# Binder design against a Paenibacillus Tox-PL domain-containing protein

Target, a Tox-PL domain-containing protein from Paenibacillus: MHEKNPETIPDQNCTLCTIAGLHIPALTPYQVFEQTGYMDGPPHDSEAISAMLVTMKMSDGSYERFATLEEAERAMLQFGDNQKFCVGYASDQDVGHMVAAQKAMGGMYYYDFQNSTHAQLPTSTGYKFYVWPIYS

Starting minibinder: MRTLELRRGDADVEVQFFPRSNRAIVFIETPEGLVVNIYRLRLRGGRAEIERALRFSKGRVVELTEEDLRRDPYARLVLRLYRKWLSQ

Computed backbone of the complex, before any changes:
Amino acid sequence: MHEKNPETIPDQNCTLCTIAGLHIPALTPYQVFEQTGYMDGPPHDSEAISAMLVTMKMSDGSYERFATLEEAERAMLQFGDNQKFCVGYASDQDVGHMVAAQKAMGGMYYYDFQNSTHAQLPTSTGYKFYVWPIYS
Amino acid sequence: MRTLELRRGDADVEVQFFPRSNRAIVFIETPEGLVVNIYRLRLRGGRAEIERALRFSKGRVVELTEEDLRRDPYARLVLRLYRKWLSQ
């Protein structure tokens, strides 16, 4: 019954929440929906997410895909301090989730704007990670 | 980044070119809404080509086919601008 696809309400869509929270100035998920028309989609729908970020003027749409969290973090840590990202992750058994990421003080920090909490990302095998750098 | 603005019919058009990622993005503002075309570009044997193109409209992404691109005036514009910008 409950699944990881609550896209019927913008506040329940992890992608809309993450993009809204990373936008400067901050937006609501409803505002992102109004500007893009996008309400439904998992965090690994990478081409749609790129198009949303481009539409919101937050990115050129570029992203990288990684097979492990370690590889994703190594890549993100190559950016300058305070660099922000969208990070989506999913596996064959998990439709996944999207969180905000920021490099700070030599480490990566994750925030879940949908649930308003710090996030921990999976280290188990089978996940793929999609990383979009966000304009500052 | 390089930017070009123009009007085509009843549409206001903005083209953005990102040389680091070889992407051209065309924002097409019409009375019916915003359409965003995203073109991934490359040089092959010295020729400018569109490697892949996506169209985003009303929350839906569609990959443009070769036939779509042949009829797409924005694809021609993007290729012309890409050649010009590379030849600087």

All structures here are predicted, and every binding outcome is computed from them rather than measured.

1. Problem: The starting design is the first baseline. Its Leu54, on strand 5, rests against the target's Glu47. Is tighter or looser binding predicted with glutamine in place of Leu54? Solution: Much tighter, and this design becomes the baseline. Gln54 hydrogen-bonds to Glu47. An amide probably suits the carboxylate better than a hydrocarbon does, even though the binder's Glu63 now sits near that like charge.

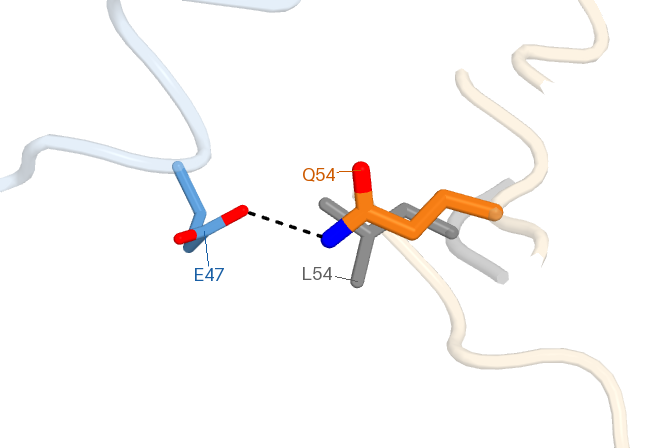
Glutamine (orange) in place of Leu54 (gray), beside the target's Glu47 (blue). Each close-up shows one of several predicted models, with close polar atoms joined by dashes; the description keeps to bonds found in a majority of the models.

2. Problem: The binder's Ile25, on strand 3, touches the target's Val54. In the model, does methionine in place of Ile25 tighten or loosen the complex? Solution: It loosens it greatly, leaving no reliable placement for the binder. Branched isoleucine may support the strand and fit the valine better than flexible methionine.

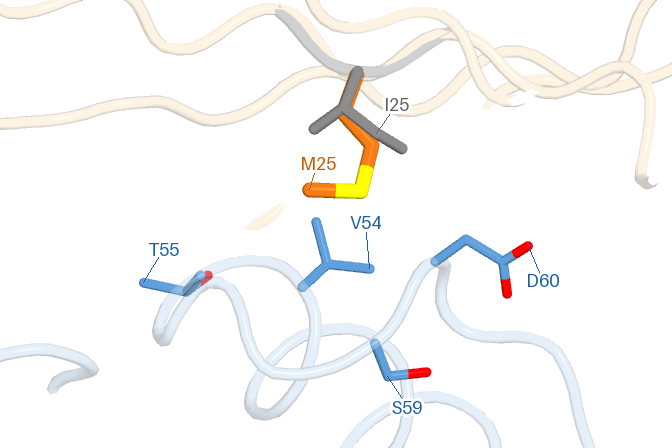
Methionine in place of Ile25, overlaid on the baseline pose near target Val54, Thr55, Ser59 and Asp60.

3. Problem: Ala24 and Glu29, on binder strand 3, have no steady target contact. With methionine in place of Ala24 and lysine in place of Glu29, would the binder be expected to lose grip? Solution: No, its predicted grip tightens, and both edits join the baseline. Neither new residue touches the target steadily, so contacts do not explain the gain, and neither edit can be credited alone.

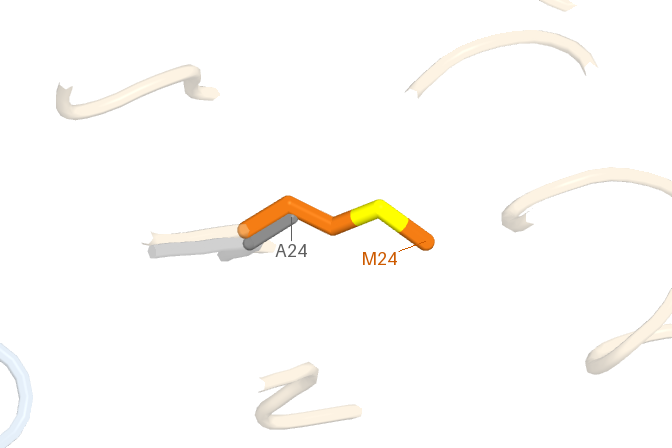
Methionine in place of Ala24, with no target residue close enough to draw.

4. Problem: Phe18, in a binder loop, lies against the target's Asp60 and Tyr135. Is predicted binding tighter or looser with methionine in place of Phe18? Solution: Neither, really, so the baseline stays. Met18 keeps only Asp60, while the binder's Arg23 and Phe27 lose their packing against target Asp60 and Val54, respectively. The aromatic ring appears dispensable.

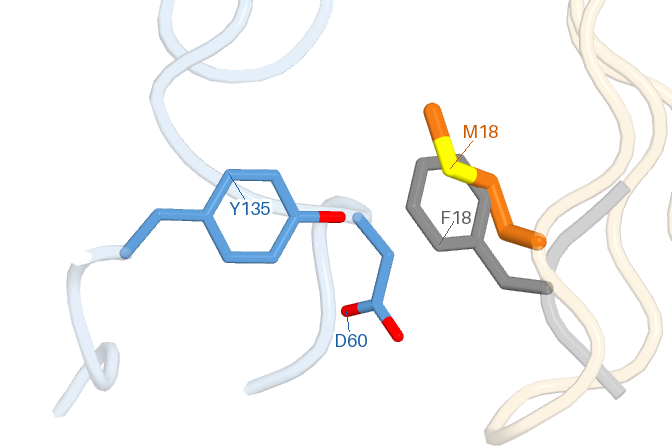
Methionine in place of Phe18, with target Asp60 and Tyr135.

5. Problem: Arg52, on binder strand 5, forms a salt bridge with the target's Glu47. Does glutamine in place of Arg52 tighten or loosen the modelled complex? Solution: It loosens it sharply, and the binder's position becomes uncertain. Shorter, neutral glutamine cannot form the salt bridge, which is probably an anchor.

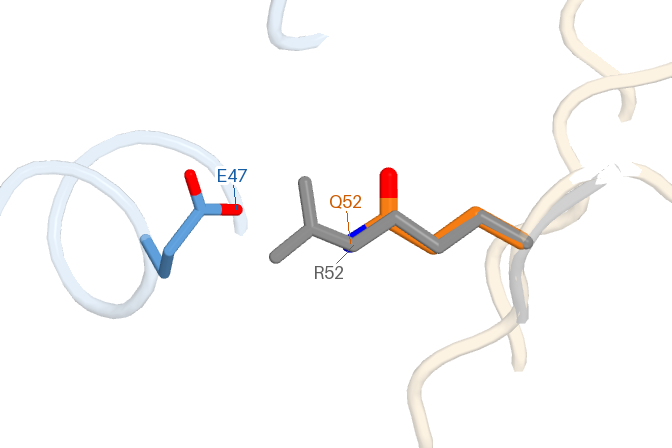
Glutamine in place of Arg52, overlaid on the baseline pose beside target Glu47.

6. Problem: Phe56, on binder strand 5, nestles among the target's helical residues Thr36, Ala51, Met52 and Thr55. Would tyrosine in place of Phe56 cost predicted grip? Solution: Yes, a great deal. Tyr56 hydrogen-bonds to the Thr36 backbone and still touches Thr36 and Ala51, but loses Met52 and Thr55. Accommodating the hydroxyl seems to cost more in packing than the bond repays.

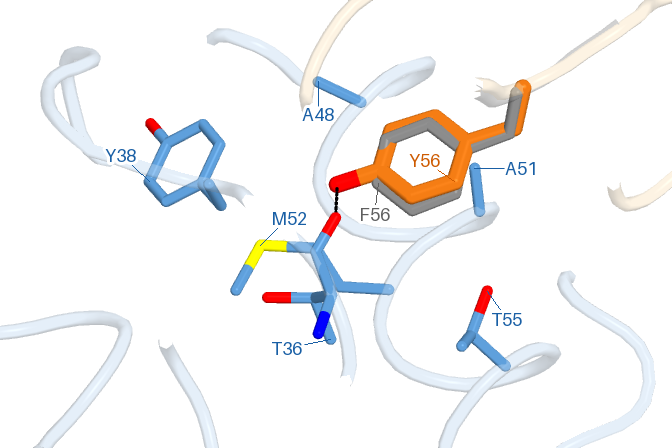
Tyrosine in place of Phe56, with target residues including Thr36, Ala51, Met52 and Thr55.

7. Problem: The binder's Phe27, on strand 3, covers target Val54, Thr55 and Lys57, while its Val36, on strand 4, meets Thr55. Is tighter or looser binding expected with leucine in place of Phe27 and phenylalanine in place of Val36? Solution: Far looser, with no dependable pose. Leucine may cover too little or phenylalanine may crowd the helix; this design cannot separate the two.

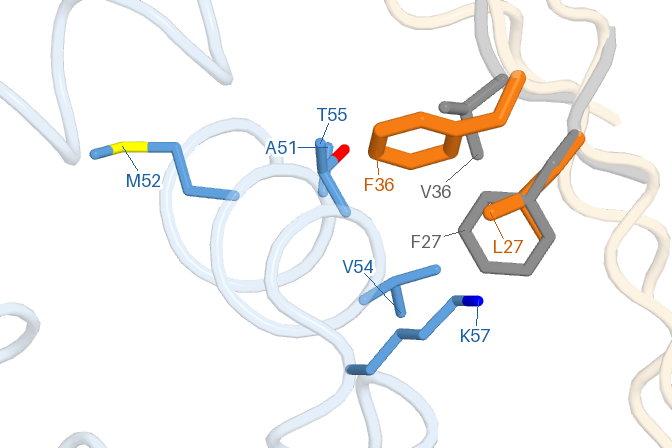
Leucine in place of Phe27 and phenylalanine in place of Val36, overlaid on the baseline pose near target Val54, Thr55 and Lys57.

8. Problem: The binder's Phe56 sits among target Thr36, Ala51, Met52 and Thr55. Does methionine in place of Phe56 tighten or loosen the computed complex? Solution: It loosens it markedly, and no trustworthy pose emerges. Hydrophobicity alone seems insufficient without the flat, rigid ring.

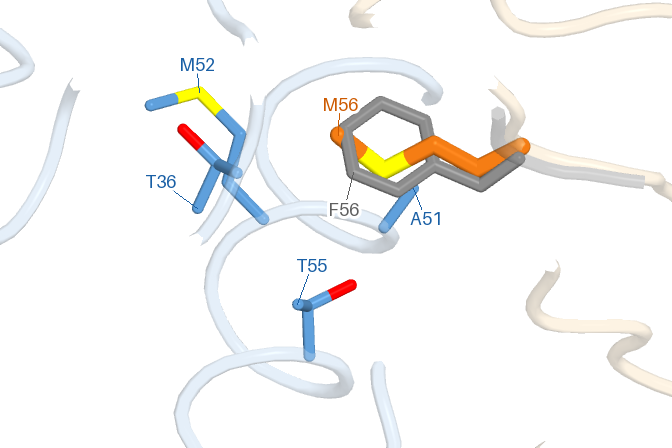
Methionine in place of Phe56, with target Thr36, Ala51, Met52 and Thr55.

9. Problem: The binder's Arg52 pairs with target Glu47. Would a variant with methionine in place of Arg52 be predicted to lose grip? Solution: Yes, badly, and its placement is unreliable. Methionine resembles arginine's long stem but is uncharged. Together with the glutamine result, this points to the charged tip as what matters.

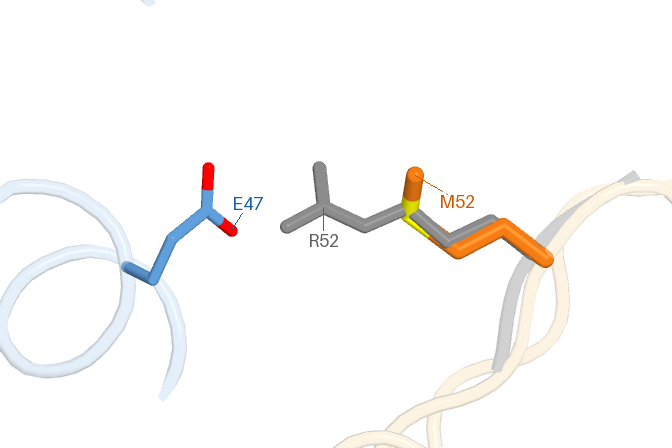
Methionine in place of Arg52, beside target Glu47.

10. Problem: The binder's Phe56 reaches target Thr36, Ala51, Met52 and Thr55. Is modelled binding tighter or looser with leucine in place of Phe56? Solution: Much looser. Leu56 retains only Ala51. The binder's Phe27 and Val36 lose Thr55 and its Ile38 loses Ala51, although its Ile25 gains Asp60. Underfilling this site apparently unsettles the neighboring packing too.

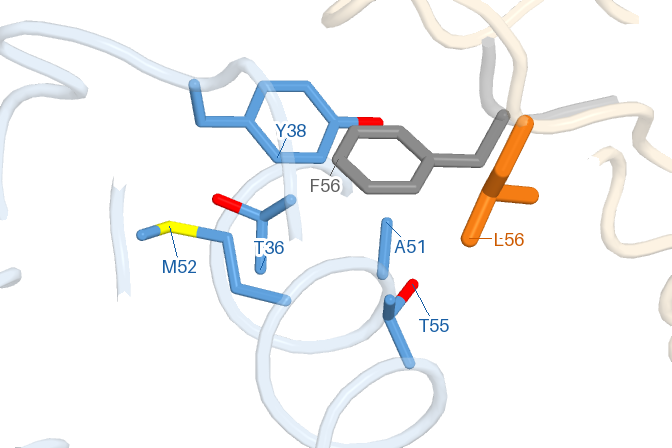
Leucine in place of Phe56, with target Thr36, Tyr38, Ala51, Met52 and Thr55.

11. Problem: Gly59, in a binder loop, makes a backbone-to-backbone hydrogen bond with the target's Thr36. Does leucine in place of Gly59 tighten or loosen the predicted complex? Solution: It loosens it greatly. The binder adopts a different pose, with Leu59 against target Leu22, Lys84, Tyr109 and Phe113. The original bond may require glycine's small size or backbone freedom.

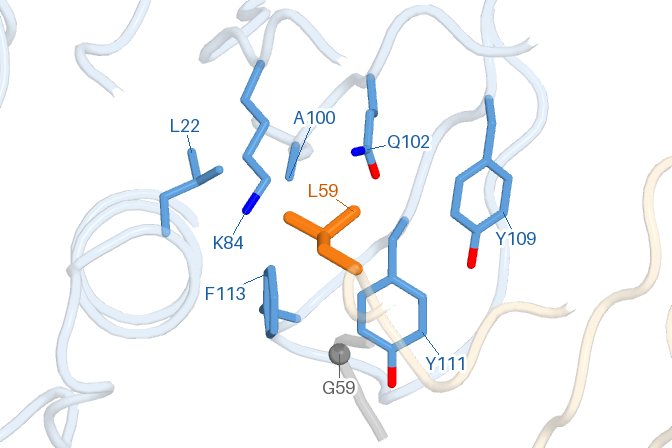
Leucine in place of Gly59, with the earlier binder overlaid on the variant's pose near target Leu22, Lys84, Tyr109 and Phe113.

12. Problem: The binder's Phe56 contacts target Thr36, Ala51, Met52 and Thr55. Would tryptophan in place of Phe56 weaken the computed grip? Solution: Yes, severely, and the model cannot place the binder with confidence. The double ring is probably too large. With both smaller and larger replacements faring poorly, the site seems closely matched to phenylalanine.

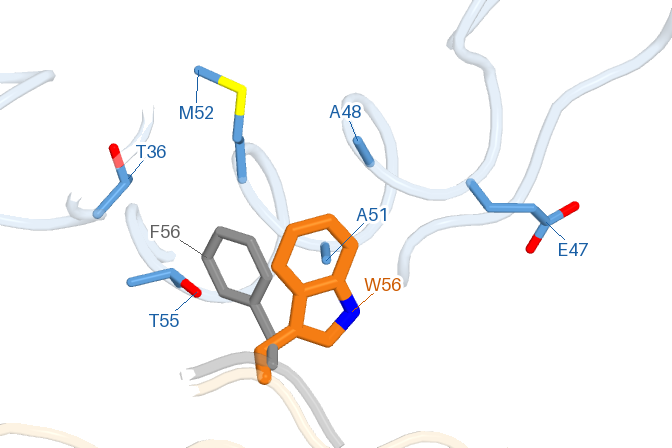
Tryptophan in place of Phe56, overlaid on the baseline pose near target Thr36, Ala51, Met52 and Thr55.

13. Problem: The binder's Gln54 hydrogen-bonds to target Glu47. Is tighter or looser binding predicted with leucine in place of Gln54? Solution: Far looser. Leu54 merely leans on Glu47, as the binder's Val61 now does, and moving the binder's Glu63 away from that acid does not compensate. The reversal supports the value of the hydrogen bond.

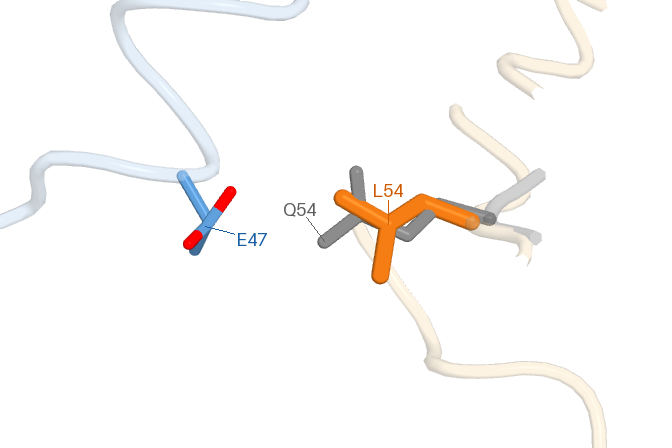
Leucine in place of Gln54, beside target Glu47.

14. Problem: The binder's Phe27 covers target Val54, Thr55 and Lys57, and its Arg52 pairs with Glu47. Do glutamine in place of Phe27 and histidine in place of Arg52 tighten or loosen the modelled complex? Solution: They loosen it greatly. Gln27 only grazes those three residues, and His52 makes no lasting contact. The binder's Arg23 also stops resting on Asp60, and its Phe56 on Thr55. Losing the salt bridge could suffice, so the cost of Gln27 is unknown.

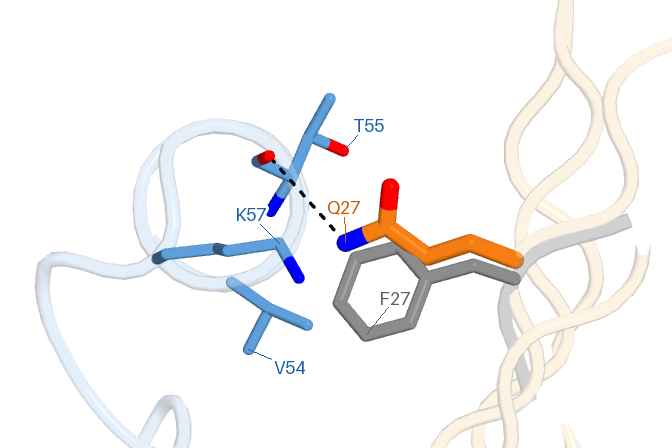
Glutamine in place of Phe27, with target Val54, Thr55 and Lys57.

15. Problem: Arg23, on binder strand 3, lies against Asp60 in a target loop. Would leucine in place of Arg23 be expected to cost grip? Solution: Yes, heavily, and no convincing pose remains. A long, positive side chain likely suits this acidic, polar loop better than a short hydrocarbon.

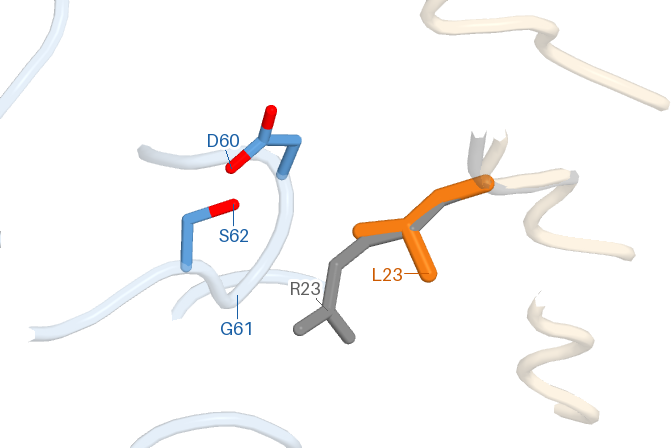
Leucine in place of Arg23, overlaid on the baseline pose near target Asp60, Gly61 and Ser62.

16. Problem: In the binder's loops, Ser21 hydrogen-bonds to target Asp60, and Gly59 to the Thr36 backbone. Is computed binding tighter or looser with tyrosine in place of Ser21 and threonine in place of Gly59? Solution: Much looser, with the pose left in doubt. Both edits add bulk where the chains come close. Either could be responsible, though the leucine result already suggests that position 59 tolerates a side chain poorly.

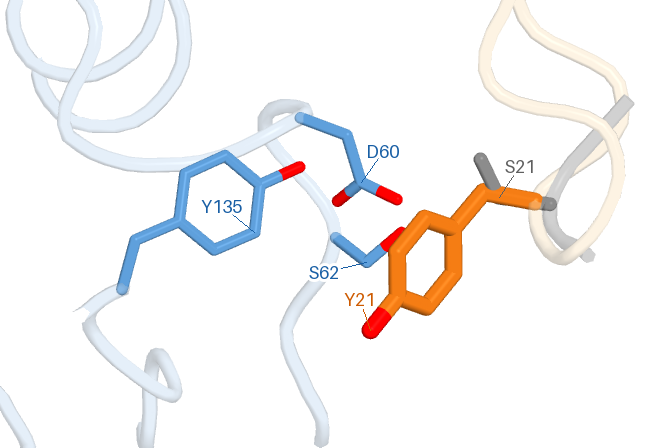
Tyrosine in place of Ser21, overlaid on the baseline pose near target Asp60, Ser62 and Tyr135.

17. Problem: The binder's loop residue Phe18 touches target Asp60 and Tyr135. Does proline in place of Phe18 tighten or loosen the predicted complex? Solution: It tightens it, and this design becomes the baseline. Pro18 keeps Asp60, the binder's Met1 takes up Tyr135, and its Arg23 gains a hydrogen bond to the target's Gly61 backbone. Since methionine brought no gain here, proline probably helps by shaping the loop, beyond simply removing the aromatic ring.

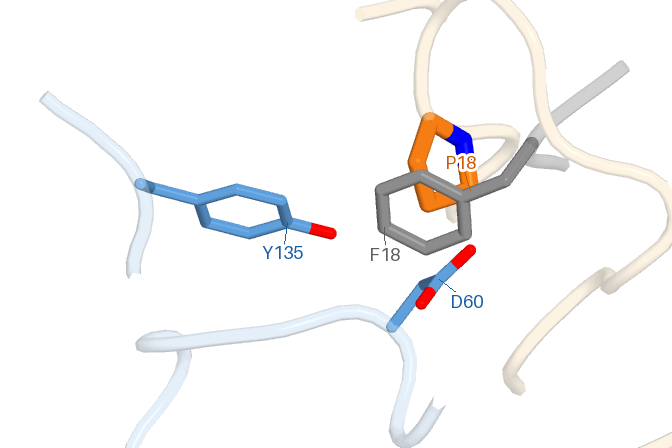
Proline in place of Phe18, with target Asp60 and Tyr135.

18. Problem: Val36, on binder strand 4, meets the target's Thr55. Would histidine in place of Val36 loosen the modelled grip? Solution: Yes, drastically, and the binder finds no reliable position. A larger, polar ring probably fits poorly where compact valine sits, consistent with the earlier paired design containing Phe36.

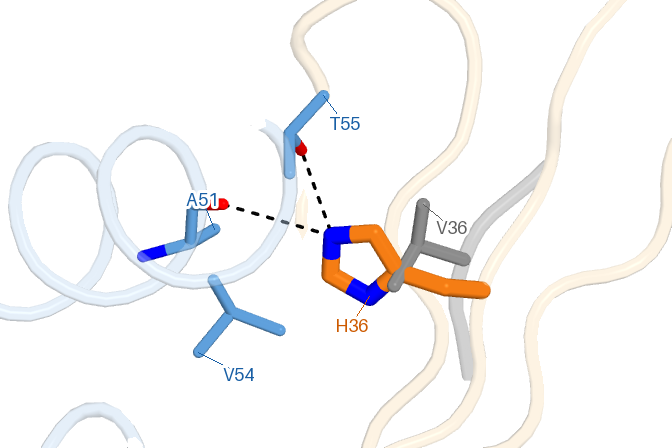
Histidine in place of Val36, with target Ala51, Val54 and Thr55.

The best design overall is design 17, which has a confidently modelled interface and is predicted to bind far better than the start. It carries glutamine in place of Leu54, methionine in place of Ala24, lysine in place of Glu29 and proline in place of Phe18.

Final sequence: MRTLELRRGDADVEVQFPPRSNRMIVFIKTPEGLVVNIYRLRLRGGRAEIERAQRFSKGRVVELTEEDLRRDPYARLVLRLYRKWLSQ

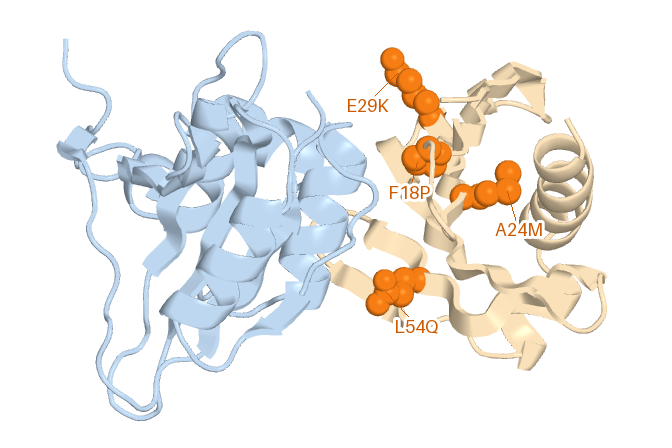
The final complex, with the target pale blue, the binder pale orange and side chains that differ from the start as orange spheres.

The predictions favor a closely fitted hydrophobic center with polar partners on either side. Against the target's helical surface, the binder needs phenylalanine at 56, supported by branched Ile25 and compact Val36. Phe27 shares that surface, though it is only ever edited alongside another residue. At the target's Glu47, the predictions favor positive Arg52 and hydrogen-bonding Gln54. At the target's Asp60 loop, they favor Arg23 and rigid Pro18, with Ser21 supplying a hydrogen bond. Gly59 preserves the backbone bond to target Thr36. The binder's Glu14, Ile38 and Val61 also contact the target, but are untested.

The edits to avoid, on these predictions, are those that resize the ring at 56, remove the charge at 52 or 23, put a hydrocarbon at 54, trade the branched residue at 25 for a flexible one, or add bulk at 36 or 59.